Ranking minibinder variants against the toxin RelE

The target is the addiction module toxin RelE from Coriobacteriaceae.

Target sequence: MAYKLEILESARRDEEDIVRYLARDAGSPAAALKFMDELDARAHSIQLSPFSRPLCLDASLAEAGYRSFAIMSYVVLYLVKEDTVYIARIFHQRQDYAGYVYVDESN

Starting binder sequence: MTEKQLKFGVEQLERLLGMNFTEEEYRAVKQYLEEIAAEVEASGDPAELPVKLIRFYELFGIDPATAAEVVSEVLSA

This is the structural model for those sequences.
């Protein structure tokens, strides 16, 4: 079945921070555009097959139902509820991000 | 989008980021803007062009009001 795709405001802000970092601080507008393109393509792929990725290794994230995929050096966390895929957060792969994912588990 | 609008759109991003794009970077940004315009044309809803362009600038951390002003100027170029 077709799933809806929703990018939560928290993920939108994470994306903005990453794009700005890549374009400005890293001095690579091309890497920023690549990140944007790859995120769109992978989110679409996940929308078609939301359960193709395993639950996160972190026990708290897994219990809440979080799955992930990687874009460049970043990890995108998403959650599937009913007929919708929620892109929730985007962190650098070296961050200890489990403590920063406090999207209400009931949402 | 005309060539003039595309050029101005890239120049606005360059200015807002405080950068001097290389020729390759300029072409990459220009191509991305061309793809937005093509997507809107394929959708058949020209009102989506300003919306998608504003979102483009917002992704680079530009505040909504500034993004809207820039897009208005780009589309008027």
């Amino acid at each position: 079945m077709a799933y809806k795709l929703e990018i939560l405001e928290s993920a939108r802000r994470d994306e903005e921070d990453i794009v700005r970092y890549l374009a400005r601080d890293a001095g690579s507008p091309a890497a920023a555009l690549k990140f944007m393109d790859e995120l769109d393509a992978r989110a679409h792929s996940i929308q078609l097959s939301p359960f193709s990725r395993p639950l996160c290794l972190d026990a708290s994230l897994a219990e809440a139902g979080y799955r992930s995929f990687a874009i460049m050096s970043y990890v995108v966390l998403y959650l599937v509820k009913e007929d919708t895929v929620y892109i929730a957060r985007i962190f650098h792969q070296r961050q200890d991000y489990a403590g920063y994912v406090y999207v209400d588990e009931s949402n | 989008m005309t060539e003039k609008q595309l050029k101005f759109g890239v120049e606005q991003l360059e200015r807002l980021l405080g950068m001097n794009f290389t020729e390759e970077e300029y072409r990459a940004v220009k191509q991305y803007l061309e793809e937005i315009a093509a997507e809107v044309e394929a959708s058949g809803d020209p009102a989506e062009l300003p919306v998608k362009l504003i979102r483009f600038y917002e992704l680079f951390g530009i505040d909504p009001a500034t993004a809207a002003e820039v897009v208005s100027e780009v589309l008027s170029a």

All structures and outcomes described here are computational predictions, judged at the binding interface rather than measured.

Problem: The starting binder cannot be placed reliably on the target, so its E25, in helix 2, has no dependable contacts. What does E to D at position 25 do?

Solution: Predicted binding is greatly improved, and this variant becomes the incumbent. D25 rests against target P29 and hydrogen bonds to the backbone of target A30. Aspartate keeps the charge but is one carbon shorter, which probably puts its carboxylate at a suitable distance from that backbone.

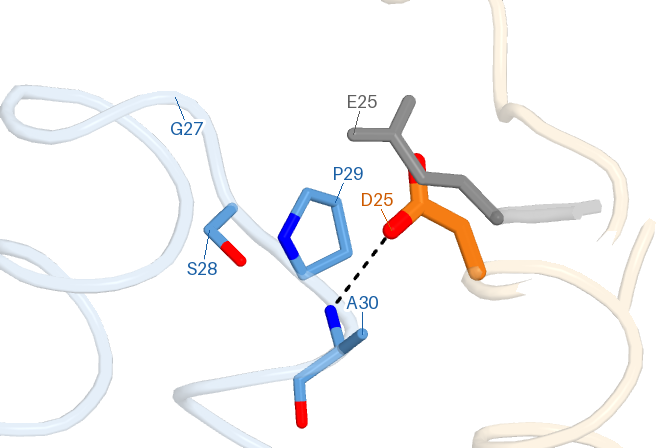
E to D at binder position 25, with the old side chain gray, the new one orange, and target G27, S28, P29 and A30 blue. Dashes in these pictures mark polar contacts in a single prediction; the discussion ignores those that don't recur across predictions.

Problem: Binder A28, in helix 2, sits against target A30 and L33. How does A to V at position 28 fare?

Solution: The variant is far less likely to bind, by the model, and is set aside. It has no reliable docked arrangement to inspect, but branched valine may be too bulky where the helices approach closely.

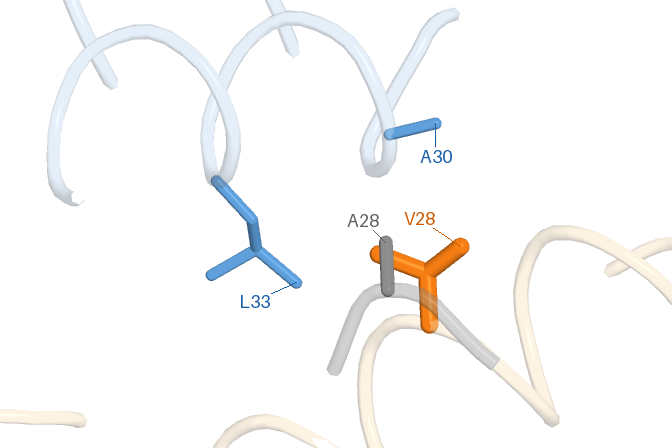
A to V at binder position 28, beside target A30 and L33.

Problem: Binder Y32, in helix 2, lies against target L33, M36, D37 and D40, and hydrogen bonds to D40. What follows from Y to F at position 32?

Solution: Predicted binding is much weaker, so Y32 stays. Phenylalanine still touches target L33, M36 and D37 but loses D40. Only the hydroxyl has been removed, which suggests that its hydrogen bond matters a great deal.

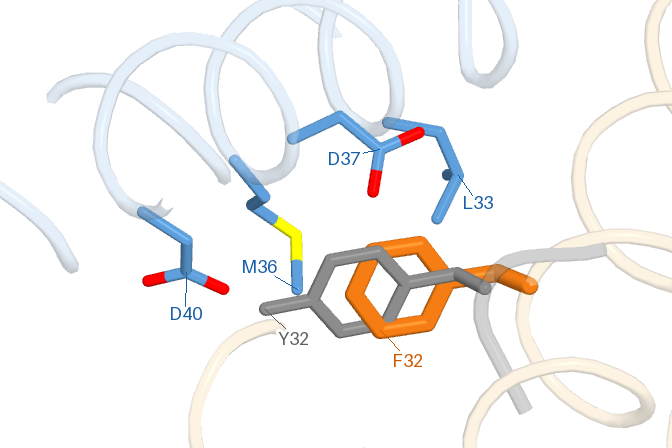
Y to F at binder position 32, with target L33, M36, D37 and D40.

Problem: M19, in a binder loop, touches target A23, G27 and P29. What is the effect of M to F at position 19?

Solution: The substitution is predicted to be very harmful and is dropped. F19 keeps target G27 and P29 but loses A23. Binder F60 gains target P29, while binder A28 loses target L33, and binder Y32 loses both its contact with target D37 and its hydrogen bond to D40. A rigid ring replacing flexible methionine seems to shift the binder enough to disturb distant contacts.

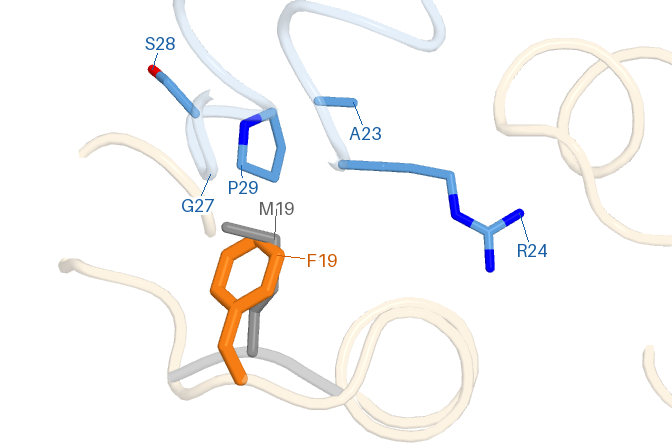
M to F at binder position 19, with the old binder laid onto the new pose, near target A23, R24, G27, S28 and P29.

Problem: In the same binder loop, F21 leans on target P29. What happens with F to A at position 21?

Solution: Predicted binding is sharply reduced, and the incumbent stands. The variant cannot be docked with confidence. Aromatic rings pair well with proline, and alanine is probably too small to supply that contact or support the loop.

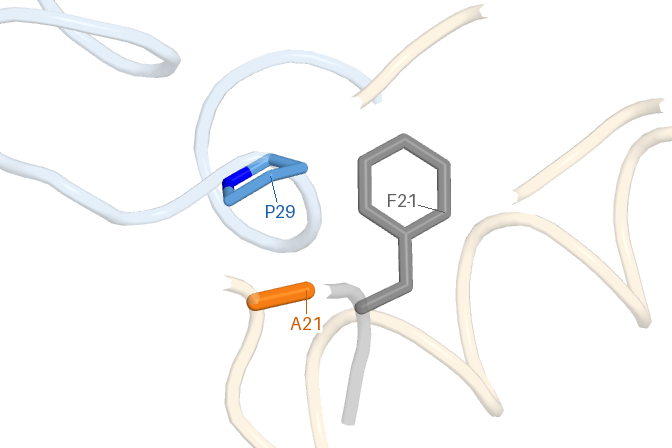
F to A at binder position 21, next to target P29.

Problem: Binder E35, in helix 2, lies near target D37, which is also negative. How does E to K at position 35 compare?

Solution: The variant is predicted to bind more tightly, and K35 joins D25 in the incumbent. Lysine forms salt bridges with target D37 and D40, so the gain likely comes from turning repulsion into attraction at this acidic patch.

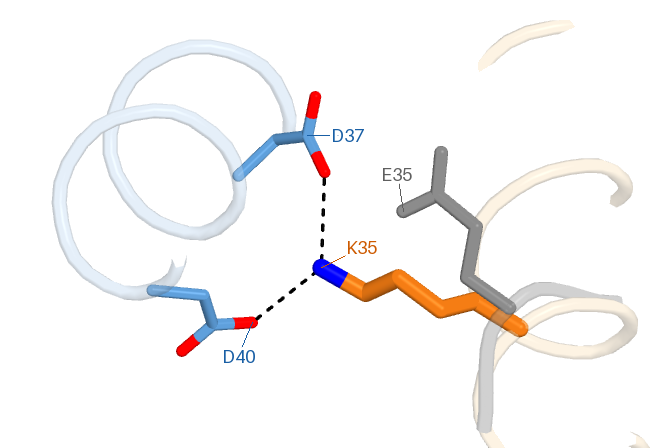
E to K at binder position 35, with target D37 and D40.

Problem: Binder E24, in helix 2, rests on target A30. What does E to D at position 24 bring?

Solution: Predicted binding is essentially unchanged, and E24 is retained. The shorter aspartate only grazes target A30, suggesting that this contact contributes little.

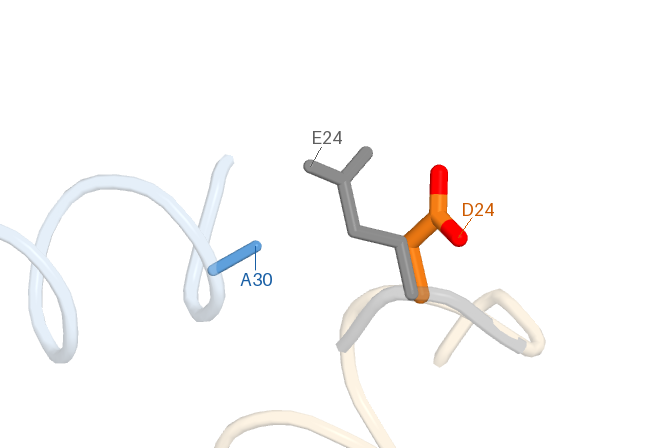
E to D at binder position 24, beside target A30.

Problem: Binder V29, in helix 2, contacts target L33. What comes of V to A at position 29?

Solution: Predicted binding is stronger, and A29 is carried forward with D25 and K35. Alanine hardly reaches target L33, so the contacts do not explain the gain. It may relieve crowding or steady the helix, since alanine favors helices more than valine does.

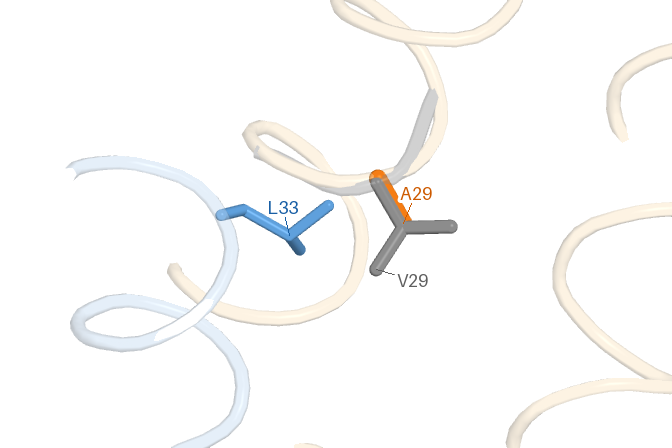
V to A at binder position 29, near target L33.

Problem: Binder D25 touches target P29 and hydrogen bonds to the backbone of target A30. How does D to R at position 25 turn out?

Solution: By the model, the variant is much less likely to bind, so D25 remains. No trustworthy placement emerges. Arginine is long and its side chain cannot accept a backbone hydrogen bond. Together with the glutamate result, this suggests that the site needs a short acceptor.

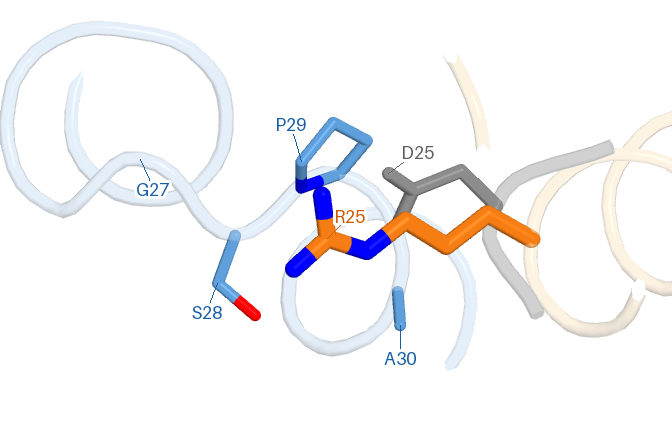
D to R at binder position 25, with target G27, S28, P29 and A30.

Problem: Binder L17, in helix 1, lies against target R24 and hydrogen bonds to it through the binder's backbone. What does L to N at position 17 do?

Solution: The substitution is predicted to be harmless, though the incumbent keeps L17. The backbone hydrogen bond survives while the packing against target R24 goes. Elsewhere, binder F60 gains target A32 and binder M19 loses target A23. The backbone may matter more here than the side chain.

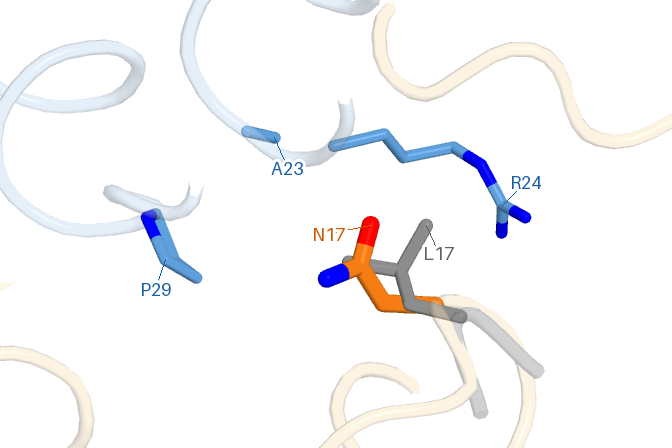
L to N at binder position 17, with target A23, R24 and P29.

Problem: Binder R55, in helix 3, forms a salt bridge with target E16 and sits near the positive target R12. What follows from R to N at position 55?

Solution: Predicted binding is about the same, and R55 stays. Asparagine makes no consistent contact with the target. An attraction and a repulsion disappear together, and they may roughly cancel.

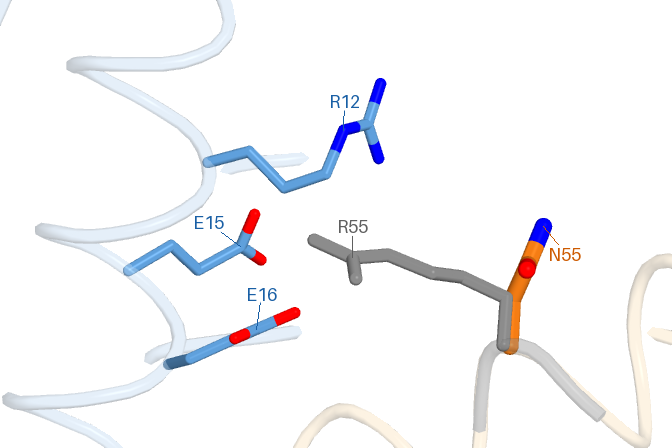
R to N at binder position 55, with target R12, E15 and E16.

Problem: Binder Y32 spans target L33, M36, D37 and D40, with a hydrogen bond to D40. How does Y to R at position 32 fare?

Solution: The variant is predicted to bind more weakly and is not kept. R32 touches target L33 and M36 and forms salt bridges with D37 and D40. However, binder K35 loses its bridge to target D40, and binder M19 and F56 lose target A23 and M36, respectively. Keeping a polar link to target D40 may be why arginine costs less than phenylalanine, but it lacks the ring and may compete with binder K35.

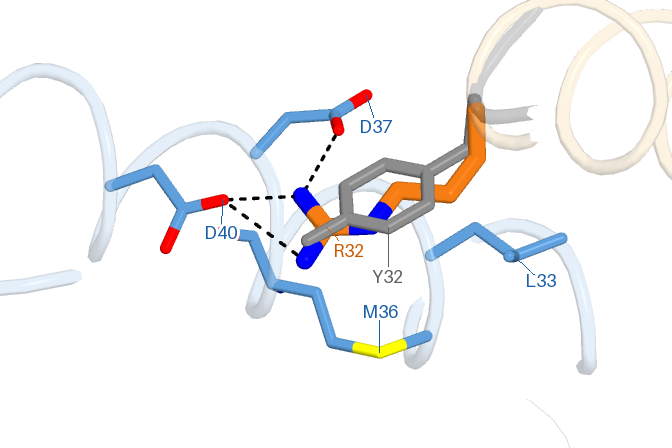
Y to R at binder position 32, with target L33, M36, D37 and D40.

Problem: Binder L59, in helix 3, touches target E15 and M36. What is the effect of L to A at position 59?

Solution: Predicted binding holds roughly level, leaving the incumbent in place. A59 keeps target M36 and loses E15, while binder M19 picks up target R24. The extra reach of leucine appears dispensable.

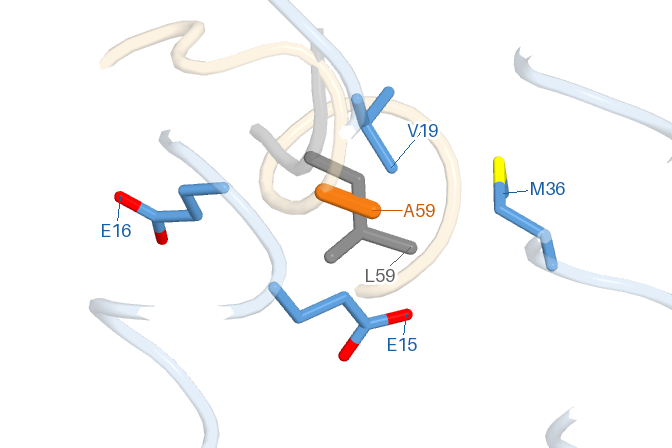
L to A at binder position 59, with target E15, E16, V19 and M36.

Problem: With binder L59 still against target E15 and M36, what happens with L to S at position 59?

Solution: This substitution is also predicted to be harmless, and L59 is retained. Serine, like alanine, still meets target M36. The position seems to demand neither bulk nor a hydrophobic side chain.

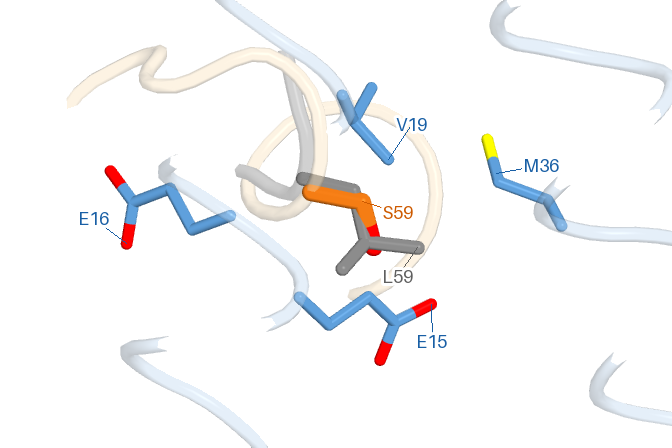
L to S at binder position 59, with target E15, E16, V19 and M36.

Problem: Binder R55 pairs with target E16 while lying close to the like-charged target R12. How does R to Y at position 55 compare?

Solution: Predicted binding is effectively unchanged, so the incumbent stands. Tyrosine lies against target R12 and hydrogen bonds to target E15. Since asparagine does about as well without steady contacts, this position probably adds little overall.

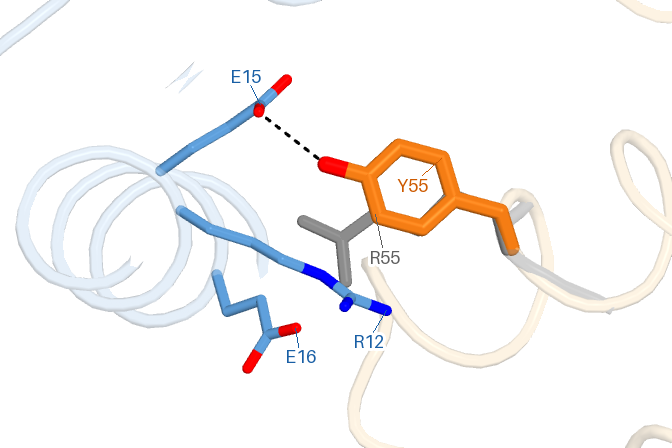
R to Y at binder position 55, with target R12, E15 and E16.

Problem: Binder E24 still rests on target A30. What does E to D at position 24 do now that the incumbent carries A29?

Solution: Predicted binding is again about the same, and E24 stays. Aspartate just brushes target A30, so the contact appears minor with either valine or alanine at binder position 29.

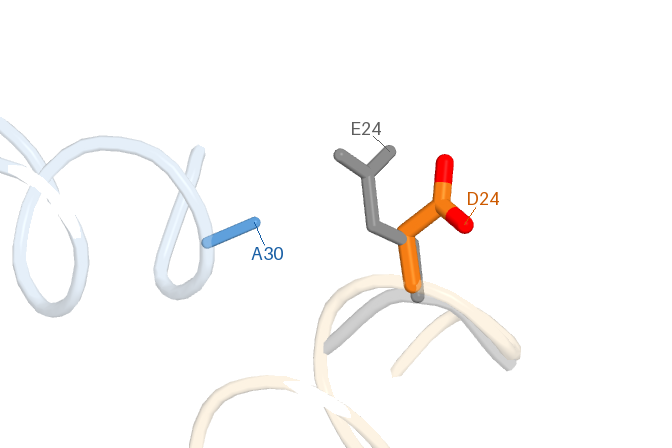
E to D at binder position 24, next to target A30.

The best design overall carries E to D at position 25, V to A at position 29 and E to K at position 35. Its predicted binding is far stronger than that of the start, and its interface is modelled with confidence.

Final binder sequence: MTEKQLKFGVEQLERLLGMNFTEEDYRAAKQYLEKIAAEVEASGDPAELPVKLIRFYELFGIDPATAAEVVSEVLSA

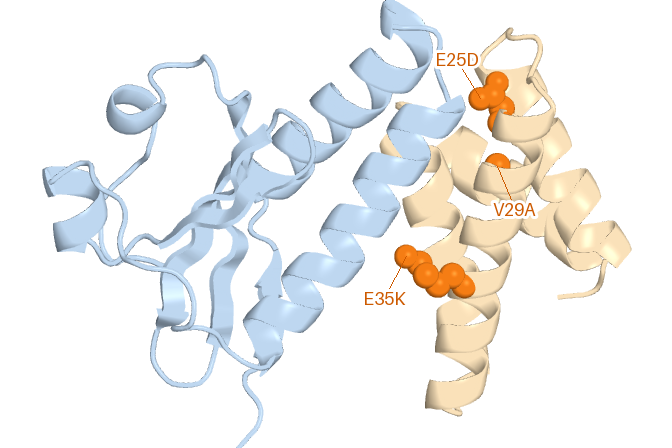
The whole final complex, with the target pale blue, the binder pale orange and the side chains that differ from the start as orange spheres.

The predictions favor a binder whose helix 2 fits closely along the target from P29 to D40. On the binder, that means a short hydrogen bond acceptor at position 25 for the backbone of target A30, and small alanines at 28 and 29 near target L33. Binder position 32 does best with tyrosine, whose ring covers target L33 and M36 while its hydroxyl reaches D40. At binder position 35, a positive lysine suits target D37 and D40.

In the binder's loop, the predictions favor flexible M19 and aromatic F21 around target P29. Binder F56 and F60 add hydrophobic contacts with target L33 and M36, though no variant tests them. Binder positions 17, 24, 55 and 59 tolerate the substitutions tried. The things to avoid in the binder, by the model, are a long side chain at 25, extra bulk at 28 or 29, a rigid ring at 19, a small residue at 21, loss of the hydroxyl or ring at 32, and a negative charge at 35.